# Reading substitutions in a minibinder for an ASCH domain-containing protein

The target is an ASCH domain-containing protein.

Target sequence: MNSINKFWIDFCQKHHISPNALEGAYAYGANSQDADILSDLINRKIITATTSVYDHNEDVPTVGMYSIVLNGKNEPVCVIQNKTVEIMPFKNVSAEHAYLEGEGDRSYEYWYKVHKKFFTWECKEAGKDFTEDTEVVCETFIKVD

Starting binder sequence: MEDRGPKFVFIVNPDDDDDWVFLEVTVPGVMLTPKQVRRIKAAVEAVLPEIDLDAPEQEREVTIRGRPRPTTVTIRPLR

Predicted starting complex, target first:
């Protein structure tokens, strides 16, 4: 049994949950250094939310599913559970949601600038326009202790 | 040289409690975010019938939503 599978089975036994409730185990970011940084921020509950462009042909995340966060050595650091999923126009995303994403100075102004630039690029690559009215998926999650 | 960097692991065959397996998927040149992870999972699931679960490692081309070209991923079943 691999170390990730053992970690998950032990977690499930401790918390009395079905092993089927796992989305997966992920080392976030582009490289090992990013994964170390992001796993630490998630483990410290600094990052507790994310936003993505809504695609009508794509399932939204399921509330209550779990994910294992891996570090840069692909070792389990913590488990997170999806808590809320809301679809709304980009212009309606709140300063509180932006704060929960834990980026930069955690301001809405920083969040807005970064996400508008990224979503405009991402939508253009897909042959679509991004506007203030474009729907986004706002997710929150918790670290499970 | 075997430092694969970020990797993605998910469960297949979740309906059969005795026969589920973790698939380790390595996606070079991709930043893994929660959104990207879900897209990669969906892309691998779409070719799951073609994946040889007995092979120790294999490469597959998959279409990941939001990317313009097929992506070559490395798949390792973990049991």
């Amino acid at each position: 049994m691999n170390s990730i599978n053992k970690f998950w089975i032990d977690f499930c036994q401790k918390h009395h949950i079905s092993p089927n409730a796992l989305e997966g185990a992920y080392a976030y970011g582009a490289n090992s250094q990013d994964a170390d940084i992001l796993s630490d921020l998630i483990n410290r509950k600094i990052i507790t939310a994310t936003t993505s462009v809504y695609d009508h042909n794509e399932d939204v995340p399921t509330v209550g599913m779990y994910s294992i966060v891996l570090n840069g050595k692909n070792e389990p650091v913590c488990v997170i559970q999806n808590k809320t999923v809301e679809i709304m126009p980009f212009k309606n995303v709140s300063a509180e949601h932006a704060y929960l994403e834990g980026e930069g100075d955690r301001s809405y102004e920083y969040w807005y600038k970064v996400h508008k630039k990224f979503f405009t690029w991402e939508c253009k690559e897909a042959g679509k326009d991004f506007t203030e009215d474009t729907e986004v998926v706002c997710e929150t999650f918790i670290k499970v202790d | 040289m075997e430092d694969r960097g970020p990797k993605f692991v998910f469960i297949v065959n979740p309906d059969d409690d005795d026969d589920w397996v973790f698939l380790e998927v390595t996606v070079p040149g991709v930043m893994l975010t929660p959104k990207q992870v879900r897209r990669i999972k969906a892309a691998v699931e779409a070719v799951l019938p073609e994946i040889d679960l007995d092979a120790p490692e294999q490469e597959r081309e998959v279409t990941i939503r939001g990317r313009p070209r097929p992506t070559t991923v490395t798949i390792r079943p973990l049991r």

All structures and binding effects here are computed, and only experiments could confirm them.

## Round 1

Problem: With the starting design as the reference, what does the binder substitution Trp20Glu do to the predicted strength of the complex?

Solution: Nothing notable, so the reference stays. The loop tryptophan rests against target Ile9 and Pro19, whereas glutamate only grazes target Asn20. New hydrogen bonds elsewhere, including binder Glu24 to target Asn74, may offset the lost packing.

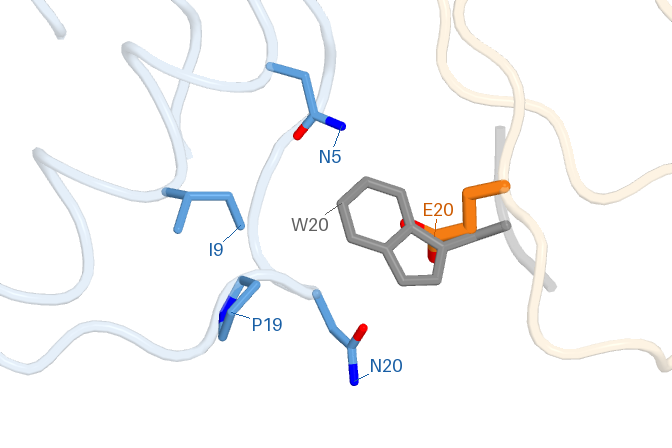
Trp20Glu is shown with the old side chain in gray, the new one in orange, and target Asn5, Ile9, Pro19 and Asn20 in blue. These views use one predicted model apiece and draw its polar contacts as dashes; a bond that most other predictions lack is treated as absent in the text.

## Round 2

Problem: Does Pro34Tyr+Arg38His+Arg39Asn retain, exceed or fall short of the reference's predicted binding?

Solution: It falls short and is dropped. In the reference's first helix, Pro34 meets target Tyr28, while Arg38 and Arg39 form salt bridges with target Glu139 and Glu58. The variant cannot be placed reliably on the target. Lost charge pairing is a plausible cause, but no single substitution can be blamed.

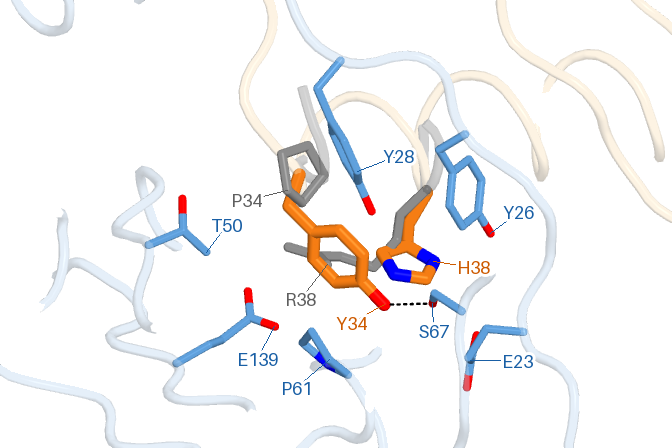
Pro34Tyr and Arg38His are shown with target residues including Tyr28, Pro61 and Glu139.

## Round 3

Problem: Is Asp15Gly predicted to be affinity-enhancing, affinity-reducing or affinity-neutral?

Solution: Affinity-neutral, and it is not kept. Neither residue at this loop position makes lasting contact with the target, which may explain the tolerance.

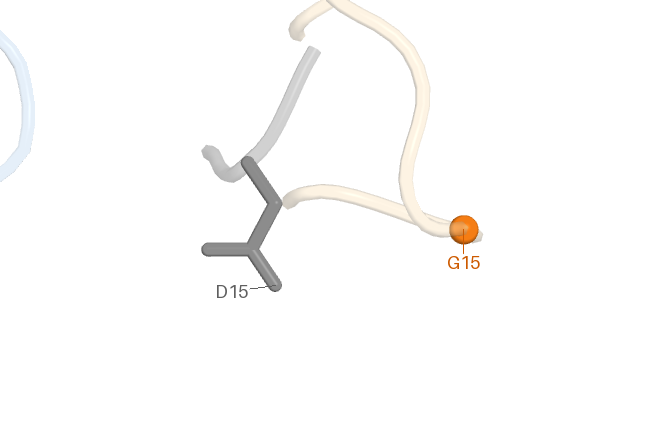
Asp15Gly is shown with the old binder overlaid on the new pose and no target residue nearby.

## Round 4

Problem: What is the binding verdict on Leu32Met?

Solution: Favorable: predicted binding is stronger, and this becomes the reference. The loop residue keeps its backbone hydrogen bond with target Gly29 and now also lies against target Tyr28. Methionine's flexible, sulfur-containing chain suits aromatic rings, which probably helps. Binder Lys35 and Arg79 also gain hydrogen bonds to the target backbone.

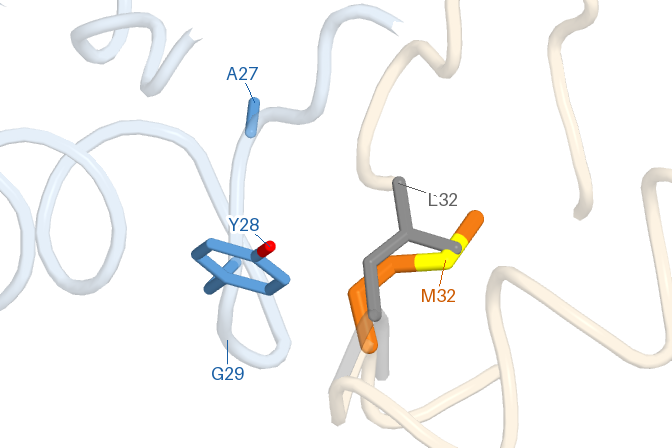
Leu32Met is shown with target Ala27, Tyr28 and Gly29.

## Round 5

Problem: Does Lys41Glu give the binder better affinity than the reference has?

Solution: No, predicted affinity is poorer, so Lys41 stays. This helix lysine donates a hydrogen bond to the backbone of target Glu23. Glutamate cannot do that, and instead contacts and hydrogen-bonds to target Tyr26, while the salt bridges of binder Lys35 and Arg39 are lost or rearranged. A negative charge may be unwelcome beside an acidic target residue.

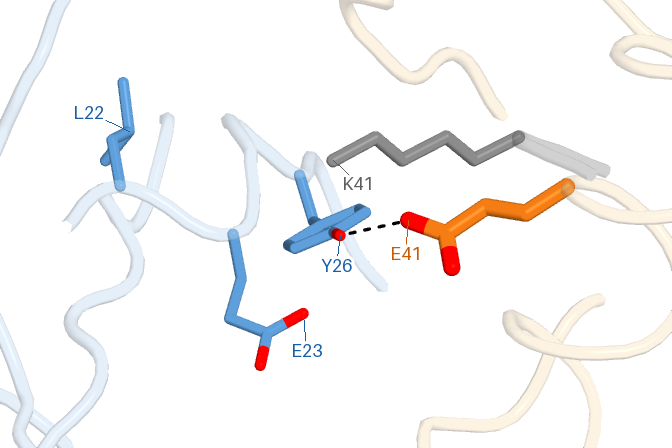
Lys41Glu is shown with target Leu22, Glu23 and Tyr26.

## Round 6

Problem: What does Glu24Ser+Lys35Thr+Arg65Gln do to the strength of the complex?

Solution: It is predicted to weaken it and is set aside. Helix residue Lys35 loses its salt bridge with target Glu122 and its bond to the backbone of target Val53, though threonine hydrogen-bonds to target Ser52. Loop residue 65 trades a salt bridge with target Asp55 for a hydrogen bond, and strand residue 24 loses a marginal contact. The missing positive charges may matter most, but their effects are not isolated.

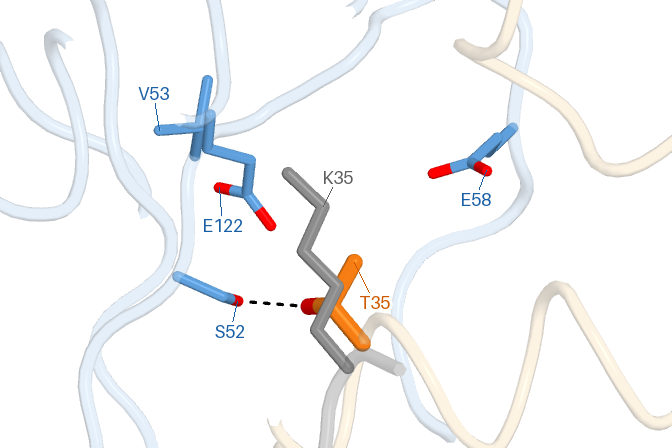
Lys35Thr is shown with target Ser52, Val53, Glu58 and Glu122.

## Round 7

Problem: Does the Asp3Tyr variant match, surpass or trail the reference in modelled binding?

Solution: It matches it, and the reference stands. In this loop, a hydrogen bond to target Ser32 gives way to packing against target Asn31 and Ser32, apparently an even trade.

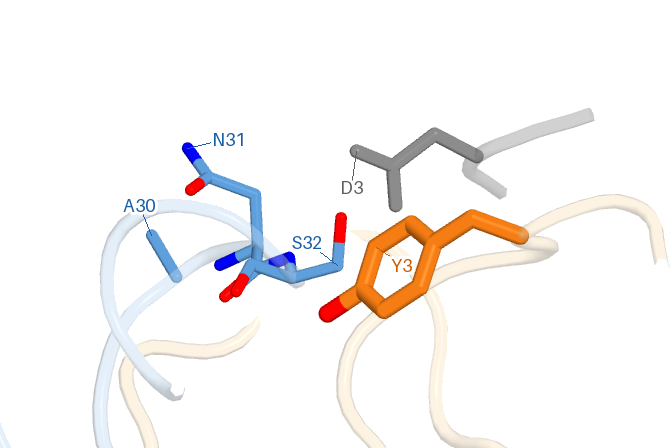
Asp3Tyr is shown with target Ala30, Asn31 and Ser32.

## Round 8

Problem: How would you categorise Pro6Ala: affinity-enhancing, affinity-reducing or affinity-neutral?

Solution: Affinity-enhancing in the prediction, so it joins Leu32Met in the reference. Proline, in the first strand, sits against target Ala30, while alanine only brushes target Ala25 and Tyr26. The binder shifts, bringing its Phe8, Trp20 and Met32 against target Gly24, Ile9 and Tyr26, respectively, as some other contacts lapse. The gain probably comes from this reseating once the rigid proline is gone.

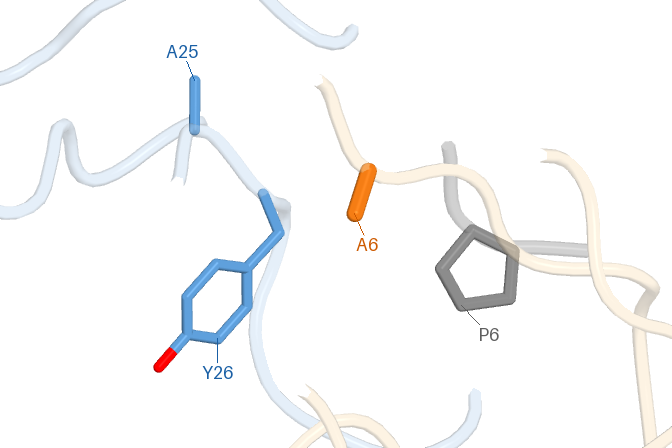
Pro6Ala is shown near target Ala25 and Tyr26, with the old binder overlaid on the new pose.

## Round 9

Problem: What is the verdict on Met31Ala for binding?

Solution: Unfavorable: predicted binding is far weaker, and the reference is unchanged. The loop methionine touches target Gly29, Ala30 and Phe118, but alanine reaches only Ala30. Losing that hydrophobic reach seems costly in this sequence context.

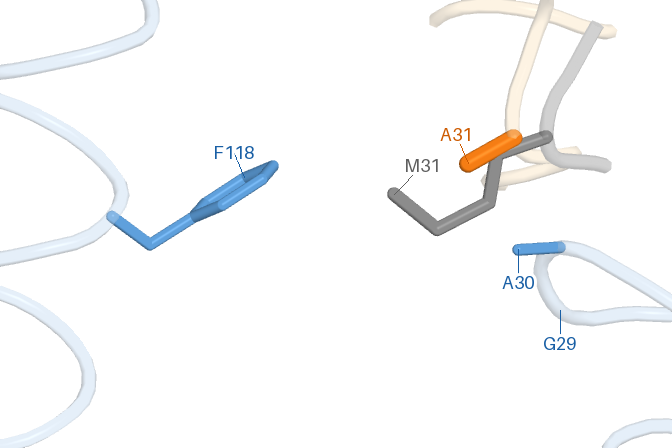
Met31Ala is shown with target Gly29, Ala30 and Phe118.

## Round 10

Problem: Does Trp20Glu improve on the affinity of the present reference?

Solution: No, computed affinity is far poorer, so tryptophan stays. As in round 1, packing against target Ile9 and Pro19 shrinks to a faint touch on Asn20. This time the binder also moves, losing the Phe8 and Met32 contacts gained in round 8. The newer pose may depend on the tryptophan in a way the starting pose does not.

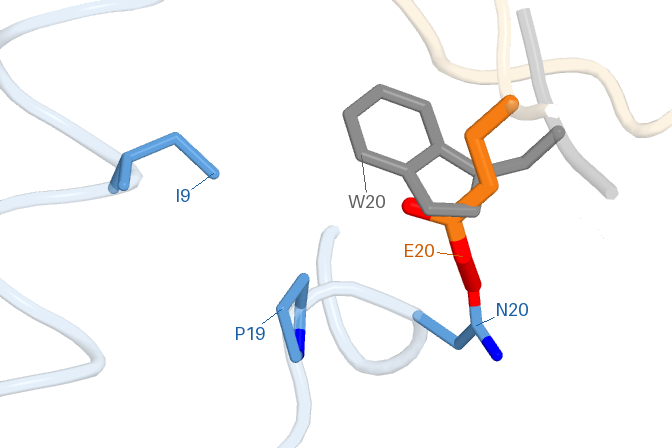
Trp20Glu is shown with target Ile9, Pro19 and Asn20.

## Round 11

Problem: How does Arg79Asn affect the strength of the complex?

Solution: It greatly weakens the modelled complex and is discarded. The binder's terminal arginine has no stable target contact here, and asparagine scarcely reaches target Asn2. The contacts do not explain the loss.

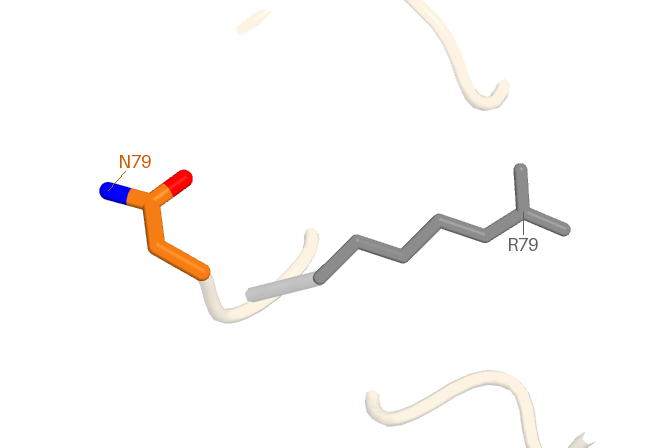
Arg79Asn is shown with the old binder overlaid on the new pose and no target residue close enough to draw.

## Round 12

Problem: Does Met31Ala+Thr33Asn+Val37Ala retain, exceed or fall short of the reference's binding?

Solution: It exceeds it in the prediction, and all three substitutions enter the reference. Ala31 again touches only target Ala30. Loop residue 33 still skims target Tyr26, helix residue 37 still rests on that ring, and binder Phe22 gains contact with target Ile9.

Since Met31Ala alone fares so poorly, one or both partners evidently compensate. Smaller side chains might let the loop and helix settle differently, but the contacts do not establish this.

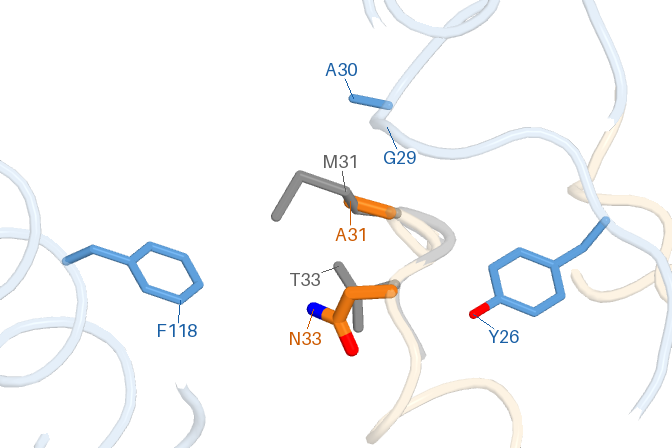
Met31Ala and Thr33Asn are shown with target Tyr26, Gly29, Ala30 and Phe118.

## Round 13

Problem: Is Val27Ile expected to enhance affinity, reduce it or leave it alone?

Solution: It reduces predicted affinity sharply, so valine stays. Neither residue in the second strand steadily touches the target, leaving the result unexplained by contacts. The extra bulk might disturb the binder's own packing.

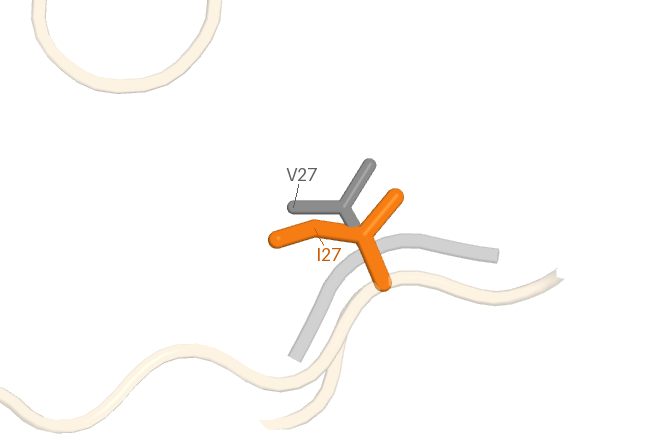
Val27Ile is shown with no target residue nearby.

## Round 14

Problem: What is the binding verdict on Arg79Asn in the updated reference?

Solution: Unfavorable: computed binding is again far weaker, and arginine remains. Here Arg79 has a backbone hydrogen bond with target Asn5, which asparagine hardly touches. Binder Lys7 and Phe22 also lose contact with target Asn74 and Ile9. These losses may contribute, though round 11 shows a large penalty without them.

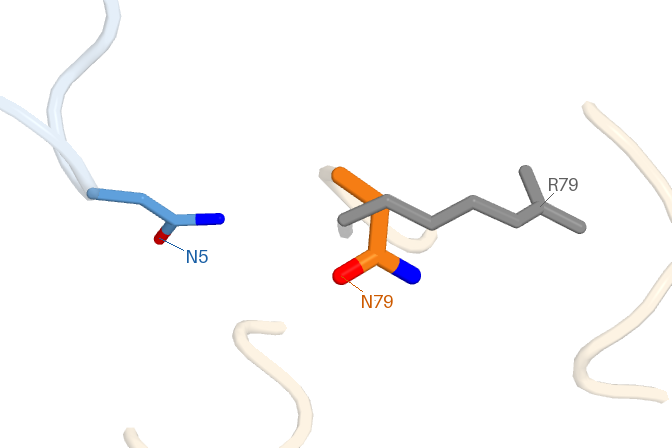
Arg79Asn is shown with target Asn5.

## Round 15

Problem: Does Trp20Glu give better affinity with the round 12 substitutions in place?

Solution: No, predicted affinity is far poorer, and it is rejected. Contact with target Ile9 and Pro19 disappears, leaving glutamate just within reach of target Asn5. The binder shifts, and its Phe8 and Phe22 come away from target Gly24 and Trp8. The large ring again appears to anchor the pose.

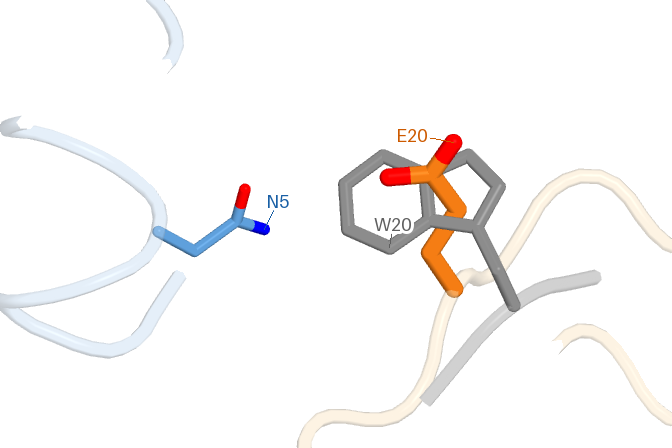
Trp20Glu is shown near target Asn5, with the old binder overlaid on the new pose.

## Round 16

Problem: What does Gln36Met do to the modelled strength of the complex?

Solution: Nothing notable, so it is not adopted. Although its helix neighbours engage the target, neither side chain here does so consistently. A new contact between binder Leu78 and target Asn5 brings no evident benefit.

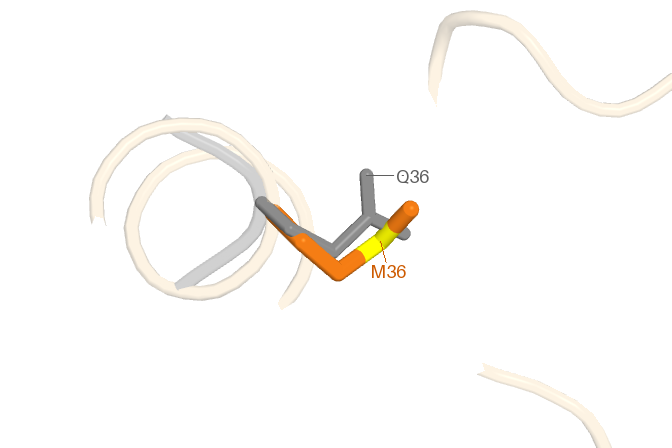
Gln36Met is shown with no target residue nearby.

## Round 17

Problem: Does Arg60Lys retain, exceed or fall short of the reference's predicted binding?

Solution: It retains it, and the reference stays. This third-strand position keeps its positive charge and has no lasting target contact either way, which fits the lack of change.

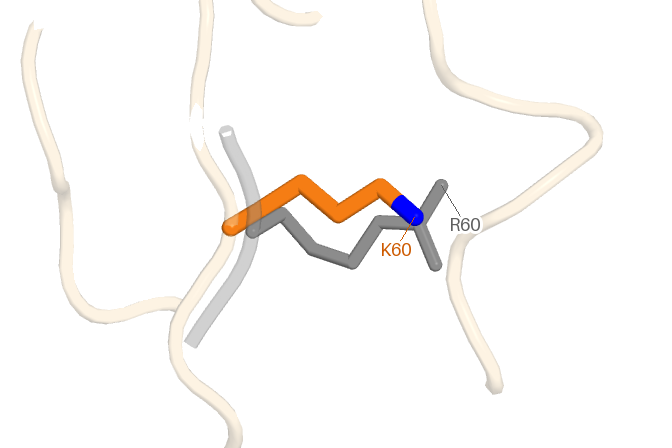
Arg60Lys is shown with no target residue nearby.

## The resulting design

The best design is the round 12 reference, Pro6Ala+Met31Ala+Leu32Met+Thr33Asn+Val37Ala. It is predicted to bind far better than the start, with a confidently modelled interface.

Final binder sequence: MEDRGAKFVFIVNPDDDDDWVFLEVTVPGVAMNPKQARRIKAAVEAVLPEIDLDAPEQEREVTIRGRPRPTTVTIRPLR

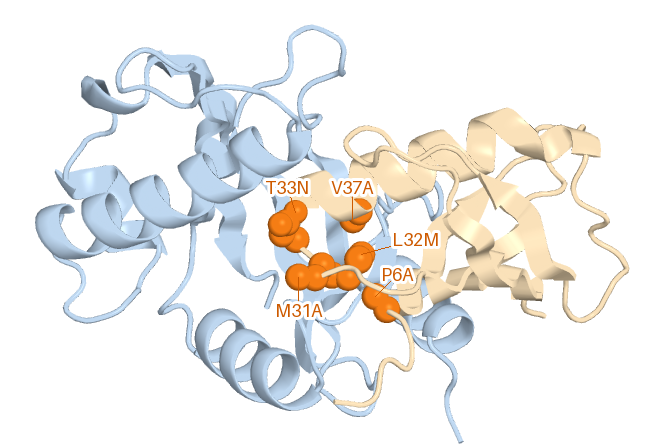
The whole complex is shown with the target in pale blue, the binder in pale orange and the substituted side chains as orange spheres.

## What this target wants from a binder

The predictions favor backbone pairing surrounded by hydrophobic packing. Binder Val9 and Met32 hydrogen-bond to the backbone of target Ala25 and Gly29, while binder Phe8, Met32 and Ala37 gather around target Tyr26. Methionine is preferred to leucine at binder position 32, and alanine to proline at position 6. Aromatic binder residues Trp20 and Phe22 cover the target patch formed by Trp8, Ile9 and Pro19.

They also favor positive side chains facing the target's acidic surface. Binder Arg38 pairs with target Glu139, Arg39 with target Asp55 and Glu58, and Arg65 with target Asp55. Binder Lys35 and Lys41 donate hydrogen bonds to the target backbone.

In the binder, the predictions argue against stripping or reversing those charges, replacing Trp20 with glutamate in the improved designs, and using Met31Ala without its accompanying substitutions. They also favor keeping Val27 and Arg79, so a position with little target contact cannot be assumed free to change.